# Shaping a minibinder for an NlpC/P60 domain

The surface we are covering is mostly loops, with a short helical stretch at one side. It offers aromatic rings and valines to lean against, a glycine-rich turn with exposed backbone, and scattered charges. It belongs to an NlpC/P60 domain-containing protein from Rhodospirillales, and our sequence may be just one domain of it.

The target: MPDDQSPAATTSDRIAVAAAKLWQTKQAATYATPPVSDQAFDCSYFVWLAIKTVNPLFVRESSDEIAKDRLQFQSVTGAPQAGDIVYFPAGPVPYEVQKGVKRSFPAHVAIMLSASQFVGMQSGGVGKVNVPDRWWWSRKKQFLRYIGSAQ

Our starting minibinder, with 92 residues: QVEYEDVPDALKREFILDVIDKYERNLRRAKAANANFFAGREQFILESASSIADRLGSPREFYIVYNILELAVDAIAQGEDPDEVKRRLREA

Folding the sequences together gives this model.
């Protein structure tokens, strides 16, 4: 049980709480790229909404821009933690769509709620993915930790 | 009018019909938000077919599921009646 004197939440913990709340409150939102509103948006907009809760001045970035931004994000070399960003670079679908025909997934970002669960805006809407969803975890991926300003 | 080939058994067909229902909901939500869901259509088909194939444990099912979803979702996106698209799949 947590006690009344629990340690102050880390910035990552605050981002994870924001992401979980977005998952709860944005169930009726639809996928749109480019984003047009808080009810129609894409994967990196979801991340932007979450990070804005700790840094209201955080400027929106695309999935690939987040992955390259070493001023505000640090690569995670071990297990991810709640609040970390999972980045899936664009890459091949593990299955062929026809004999000899392959397709690629676009780049994607989401927010980890634990070492094995993430939440974000997917093509089918706001979603939560757990391990053993093998197709998501079979994708190449990197983990990033927000290290920018926090208020 | 959409026509289907190589349609799987009824149980697997229900997985596909659930995805078509989800596409309809997303299209309605996009319309309500003045957003164009068409741009995400291909990604939706790929993600959905990958998920179904993964649940079924077979790359062969990906082929079948992807092709049916592409036909159905494209038909709906082009303005065909979703109820007819689904009925034709059920009865294929």
């Amino acid at each position: 049980m947590p006690d009344d004197q629990s340690p102050a939440a880390t910035t990552s913990d605050r981002i994870a709480v924001a992401a979980a709340k977005l998952w709860q409150t944005k169930q009726a939102a639809t996928y749109a790229t480019p984003p047009v509103s808080d009810q129609a948006f894409d994967c990196s907009y979801f991340v932007w909404l979450a990070i804005k809760t700790v840094n209201p001045l955080f400027v929106r970035e695309s999935s690939d821009e987040i992955a390259k931004d070493r001023l505000q994000f640090q690569s995670v070399t071990g297990a991810p933690q709640a609040g970390d960003i999972v980045y899936f670079p664009a890459g091949p679908v593990p299955y062929e769509v026809q004999k000899g025909v392959k397709r690629s997934f676009p780049a994607h970002v989401a927010i980890m709620l634990s070492a094995s669960q993430f939440v974000g805006m997917q093509s089918g809407g706001v979603g939560k993915v757990n391990v053993p969803d093998r197709w998501w975890w079979s994708r190449k991926k990197q983990f990033l930790r927000y290290i920018g300003s926090a208020q | 009018q959409v026509e289907y080939e190589d349609v799987p058994d009824a149980l697997k067909r229900e997985f596909i019909l659930d995805v078509i229902d989800k596409y309809e909901r997303n299209l309605r939500r996009a319309k309500a938000a003045n957003a164009n869901f068409f741009a995400g259509r291909e990604q939706f088909i790929l993600e959905s077919a990958s998920s179904i194939a993964d649940r079924l444990g077979s790359p062969r099912e990906f082929y079948i599921v992807y092709n049916i979803l592409e036909l159905a979702v494209d038909a709906i996106a082009q303005g065909e009646d979703p109820d007819e698209v689904k009925r034709r799949l059920r009865e294929a």

Nothing here has been assayed: every structure and every effect on binding is a model's prediction. Each candidate is built on the current lead and compared with it.

## Glu42Asp and Phe44Gln

We begin with Glu42Asp and Phe44Gln, which together rank far lower. In the binder's second helix, Glu42 forms a salt bridge with target Arg103, while Phe44 covers target Ser123 and Gly124. The candidate has no reliable placement, and either the shorter acid or the missing ring could be responsible.

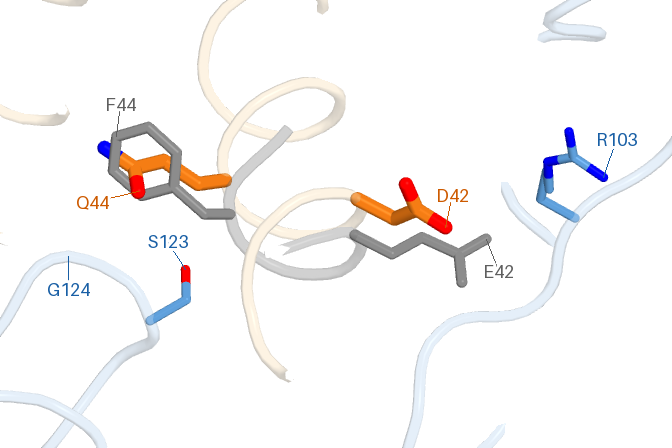
Glu42Asp and Phe44Gln near target Arg103, Ser123 and Gly124, with old side chains gray, new ones orange and target residues blue. These views use one predicted model apiece and draw its polar contacts as dashes; only those that persist from model to model count as bonds in the text.

## Glu42Asp and Pro59Arg

Paired with Pro59Arg, Glu42Asp comes out behind in the prediction. The binder's new loop arginine rests on target Tyr95, as proline did. Asp42, however, loses the bridge to target Arg103, perhaps for lack of reach, and binder Asp54 loses its bridge to target Arg134.

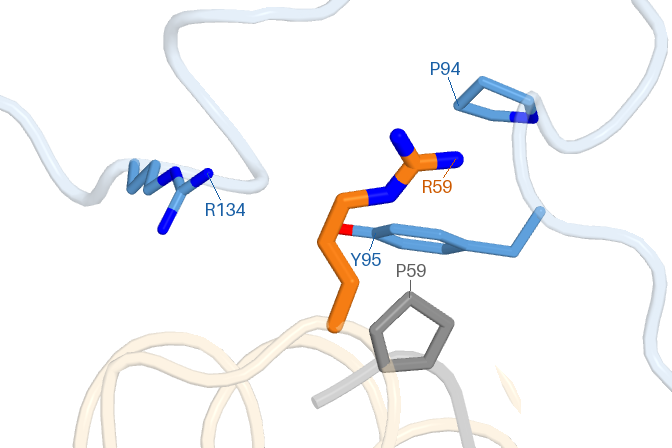
Pro59Arg with target Pro94, Tyr95 and Arg134.

## Tyr66Phe and Glu70Asp

Tyr66Phe and Glu70Asp, in the third helix, are predicted to diminish binding. Phe66 still meets target Val97, and Asp70 gains a salt bridge with target Arg103. But binder Leu46 leaves that arginine, and binder Asp54 loses contacts with target Arg134 and Trp135, possibly outweighing the gain.

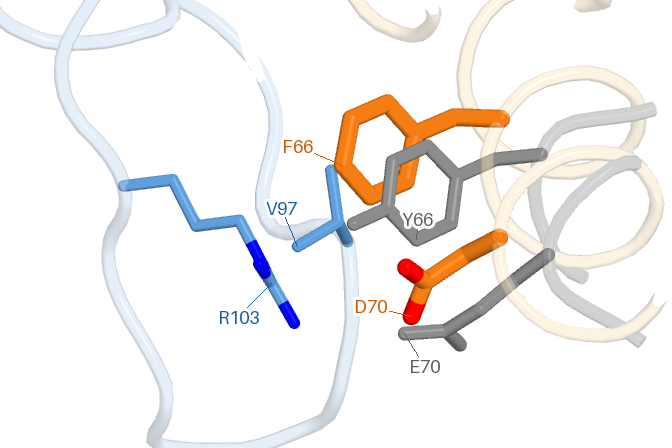
Tyr66Phe and Glu70Asp with target Val97 and Arg103.

## Arg29Glu and Asn34Ser

The candidate carrying Arg29Glu and Asn34Ser falls far behind in the prediction. Binder Arg29, in the first helix, lies against target Ala28 and Thr30, whereas loop residue Asn34 only grazes target Val36. The charge reversal is the likelier culprit, but no dependable complex emerges to examine.

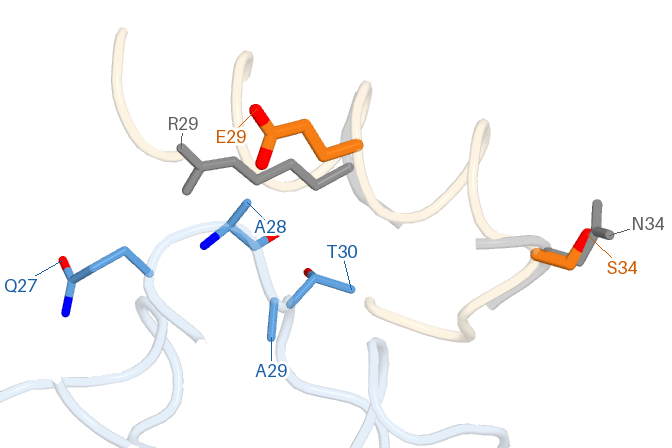
Arg29Glu and Asn34Ser, laid onto the earlier design's pose, with target Gln27, Ala28, Ala29 and Thr30.

## Lys22Tyr

Lys22Tyr alone ranks much lower. The lysine, in the binder's first helix, lies against target Gly124; with tyrosine, the binder's position becomes uncertain. A rigid ring may fit poorly where a flexible chain can follow the backbone.

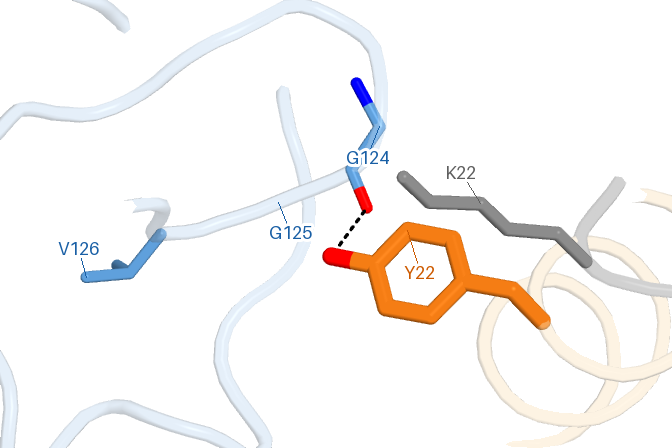
Lys22Tyr with target Gly124, Gly125 and Val126.

## Asp54His

Asp54His is predicted to boost binding. The aspartate, in the second helix, has a salt bridge with target Arg134 and hydrogen bonds to nearby backbone, but sits close to the like charge of target Asp133. Histidine instead hydrogen-bonds to Asp133's backbone while still resting on target Arg134 and Trp135. Relief from repulsion plausibly repays the lost bridge. This becomes the current lead.

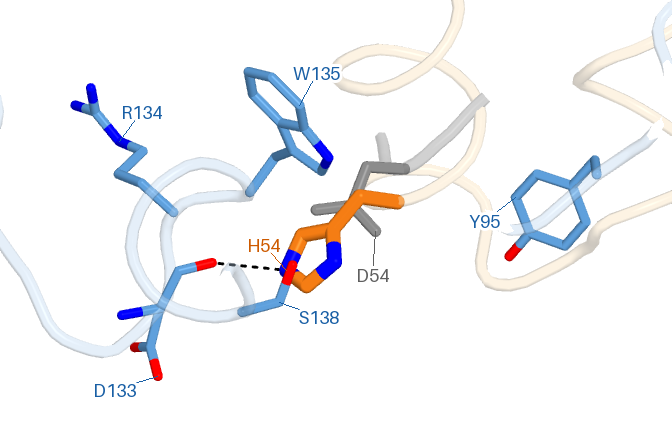
Asp54His with target Asp133, Arg134 and Trp135.

## Lys22Glu and Ala30Val

With Lys22Glu and Ala30Val, the design ranks far lower. One change reverses the charge beside target Gly124, and the other adds bulk against target Thr30. No trustworthy pose results, so we cannot apportion blame.

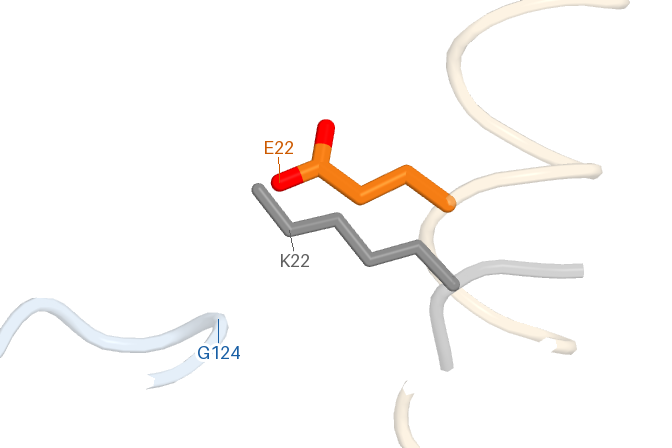
Lys22Glu with target Gly124.

## Tyr63Gln

Tyr63Gln comes out about level in the prediction. This third-helix position trades packing on target Val97 for a hydrogen bond to the backbone of target Glu96, apparently an even exchange. The current lead keeps its tyrosine.

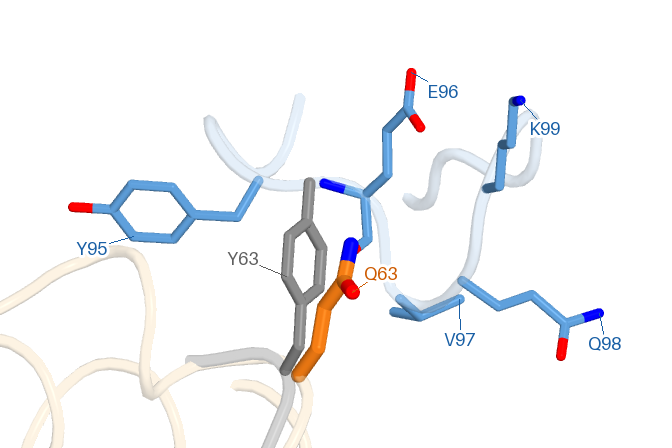
Tyr63Gln with target Glu96, Val97 and Gln98.

## Asn26Gln and Ala39Ser

Together, Asn26Gln and Ala39Ser come out ahead in the prediction. In the first helix, the longer amide keeps asparagine's packing and hydrogen bond at target Gly124, and the residue now also hydrogen-bonds to target Thr30. In the following loop, serine replaces alanine's simple packing on target Thr33 with a hydrogen bond to its backbone. Either could help, and both enter the current lead.

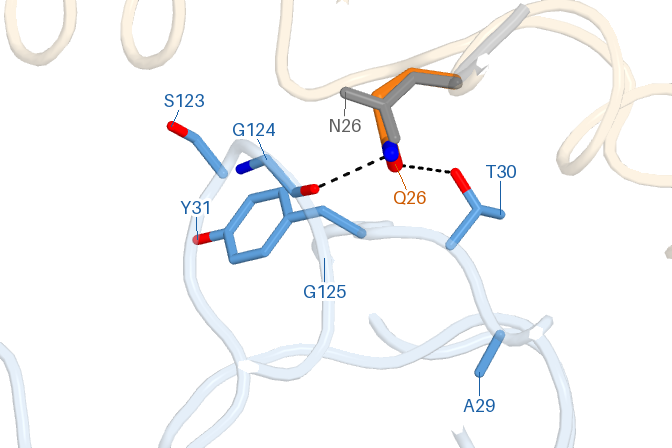
Asn26Gln with target Thr30, Tyr31 and Gly124.

## Gly40Asn and Glu70Gln

Gly40Asn with Glu70Gln ranks lower. Neither binder position has much contact: residue 40 brushes target Tyr31 before and after, and residue 70 loses its faint touch on target Lys99 and Arg103. Some packing appears elsewhere, but binder Gln26 loses its hydrogen bond to target Gly124. Replacing a flexible loop glycine may disturb the neighborhood.

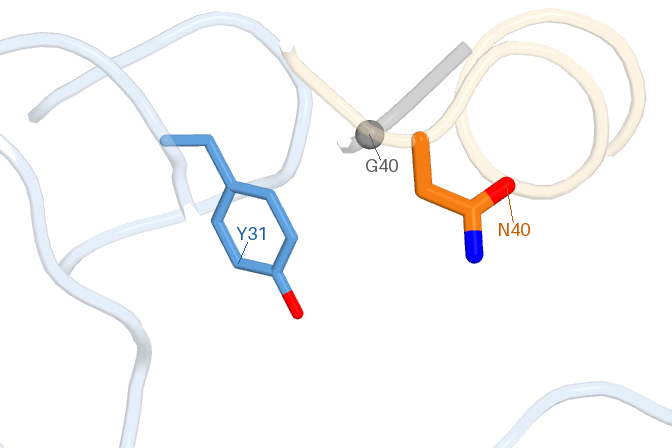
Gly40Asn with target Tyr31.

## Ala35Gln and Phe38His

The loop changes Ala35Gln and Phe38His are predicted to diminish binding. Gln35 reaches target Thr30, but His38 gives up phenylalanine's packing on target Tyr31. Binder Gln26 also loses a backbone hydrogen bond with Thr30, and binder His54 slips off target Arg134. The new contact seemingly cannot cover these losses.

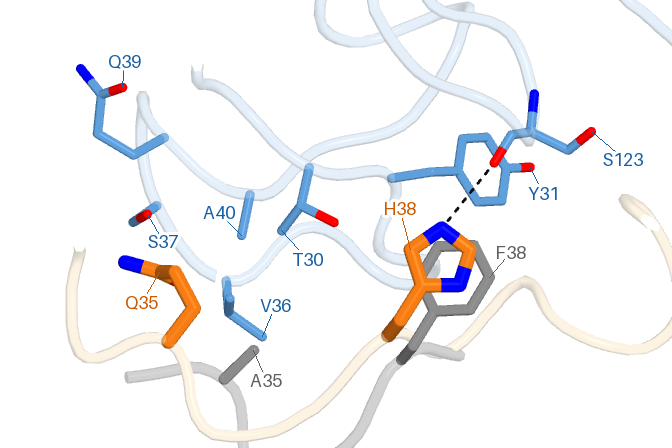
Ala35Gln and Phe38His with target Thr30, Tyr31 and Val36.

## Phe38Arg and Leu46Tyr

Combining Phe38Arg and Leu46Tyr leaves the candidate far behind in the prediction. In the second helix, Tyr46 keeps leucine's contacts with target Val93 and Phe105, and adds packing and a hydrogen bond at target Arg103. Arg38, like histidine, abandons target Tyr31. That loss may matter, though we cannot clear the bulkier tyrosine.

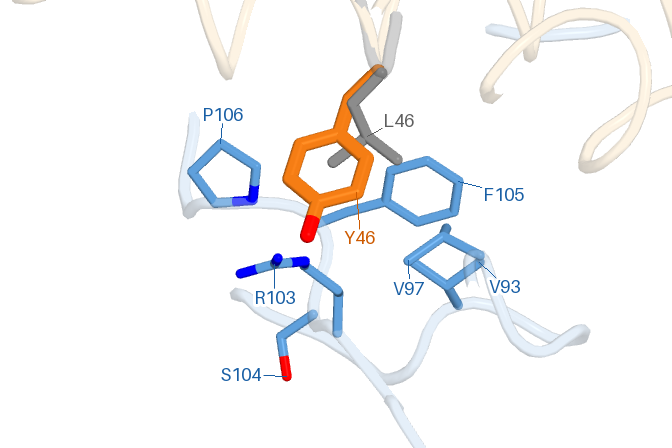
Leu46Tyr with target Val93, Arg103 and Phe105.

## Ala30Leu

On its own, Ala30Leu is predicted to diminish binding sharply. Alanine scarcely meets target Thr30; leucine presses against it, and binder Gln26 loses its hydrogen bonding to that threonine. Extra bulk seems to displace a useful polar contact, and crowding would also fit the earlier valine candidate.

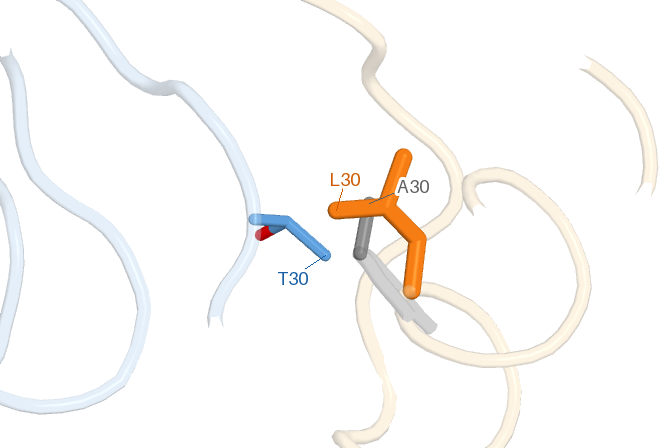
Ala30Leu with target Thr30.

## Leu46Gln

Leu46Gln ranks lower. Glutamine stays against target Phe105 and hydrogen-bonds to the backbone of target Ser104, but loses target Val93. With the tyrosine candidate in mind, this suggests that the patch prefers a medium-sized, nonpolar side chain.

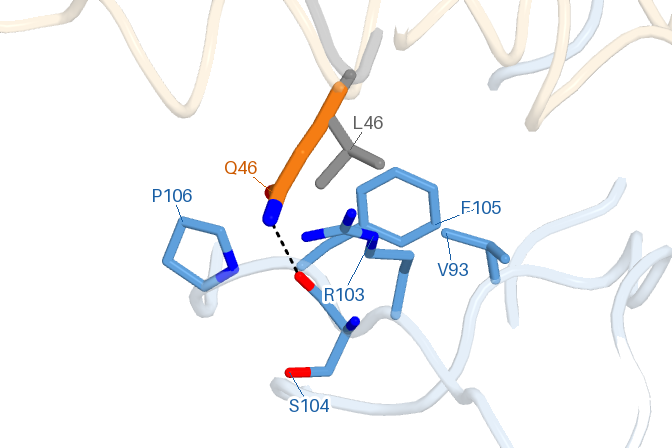
Leu46Gln with target Val93, Ser104 and Phe105.

## Ala30Leu and Tyr63Lys

Ala30Leu with Tyr63Lys ranks far lower. Leu30 again meets target Thr30, and binder Gln26 is reduced from hydrogen bonding to packing there. Lys63 keeps target Val97 but loses target Gln98. Since the leucine alone causes a large drop, we learn little about the lysine.

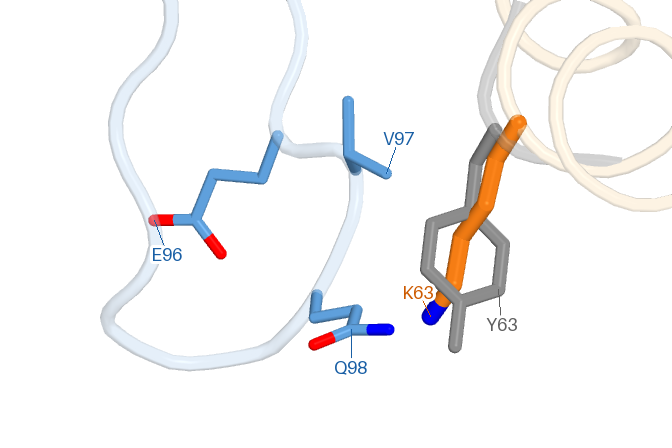
Tyr63Lys with target Glu96, Val97 and Gln98.

## Phe37Pro and Ala53Val

Phe37Pro and Ala53Val together rank higher. Neither binder position holds a steady target contact in the current lead or the candidate, so contacts do not explain this. Proline might stiffen its loop, or valine alter packing around the second helix. Both are carried into the current lead.

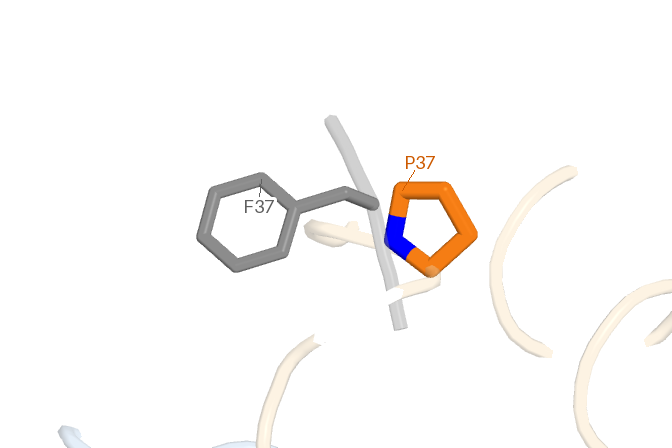
Phe37Pro, with no target residue close enough to draw.

## Val2Leu and Tyr63Gln

Val2Leu plus Tyr63Gln leaves the ranking essentially unchanged. Binder residue 2 stays clear of the target. Gln63 hydrogen-bonds to the backbone of target Glu96 and nestles against target Glu96, Val97 and Gln98, where tyrosine makes only glancing contact. The added contacts bring no predicted gain, and neither change is kept.

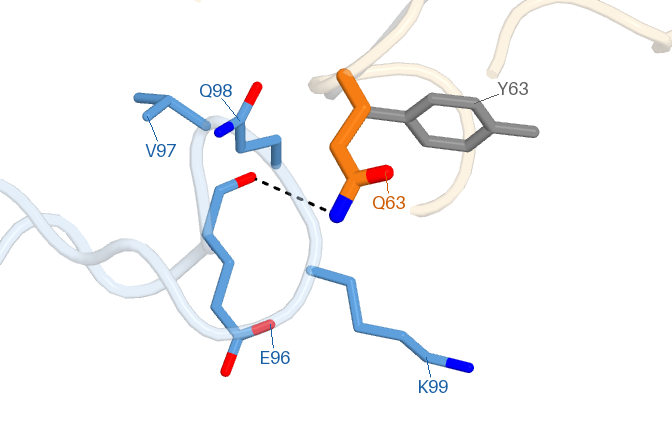
Tyr63Gln with target Glu96, Val97 and Gln98.

## What this target wants

The best design carries Asn26Gln, Phe37Pro, Ala39Ser, Ala53Val and Asp54His. It ranks far higher than the start, with a confidently predicted interface.

Its sequence: QVEYEDVPDALKREFILDVIDKYERQLRRAKAANANPFSGREQFILESASSIVHRLGSPREFYIVYNILELAVDAIAQGEDPDEVKRRLREA

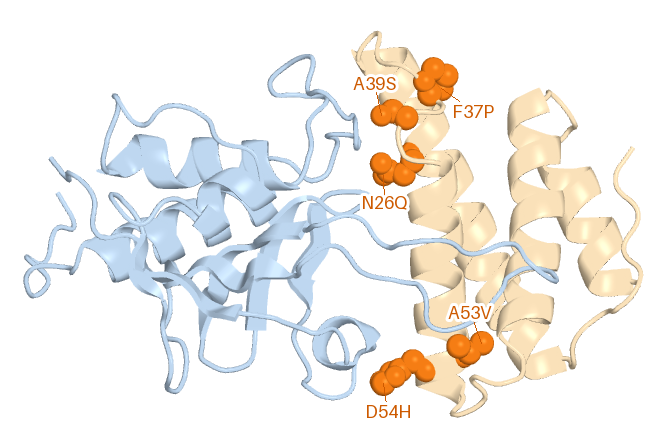
The final complex, with the target pale blue, the binder pale orange and side chains that differ from the start as orange spheres.

Along the binder's first helix, the predictions favor flexible Lys22 and the long amide of Gln26 against target Gly124, with Gln26 hydrogen-bonding to target Thr30 and a small alanine at 30 leaving room. Binder Arg29 meets target Gln27 and Ala28, and the hydroxyl of Ser39 reaches the backbone of target Thr33. Support for Gln26, Arg29 and Ser39, as for Pro37 and Val53, comes only from paired changes.

In the second helix, they favor a nonpolar leucine at 46 against target Phe105, and histidine over an acid at 54 beside target Asp133. Paired changes also argue for keeping the long acid Glu42 opposite target Arg103 and the ring of Phe44 over target Ser123 and Gly124. Binder Gln43, Glu47 and Ser50, all untested, fill out this face from target Tyr31 to Trp135.

Binder Pro59, Phe62 and Tyr66 provide nonpolar cover for the target's loop from Val93 to Val97, while binder position 63 accepts tyrosine or glutamine.

The predictions discourage bulk at binder position 30, tyrosine at 22 and glutamine at 46, and, less certainly, charge reversals at 22 or 29 and replacing Phe38. Above all, they favor added contacts that leave the existing ones intact.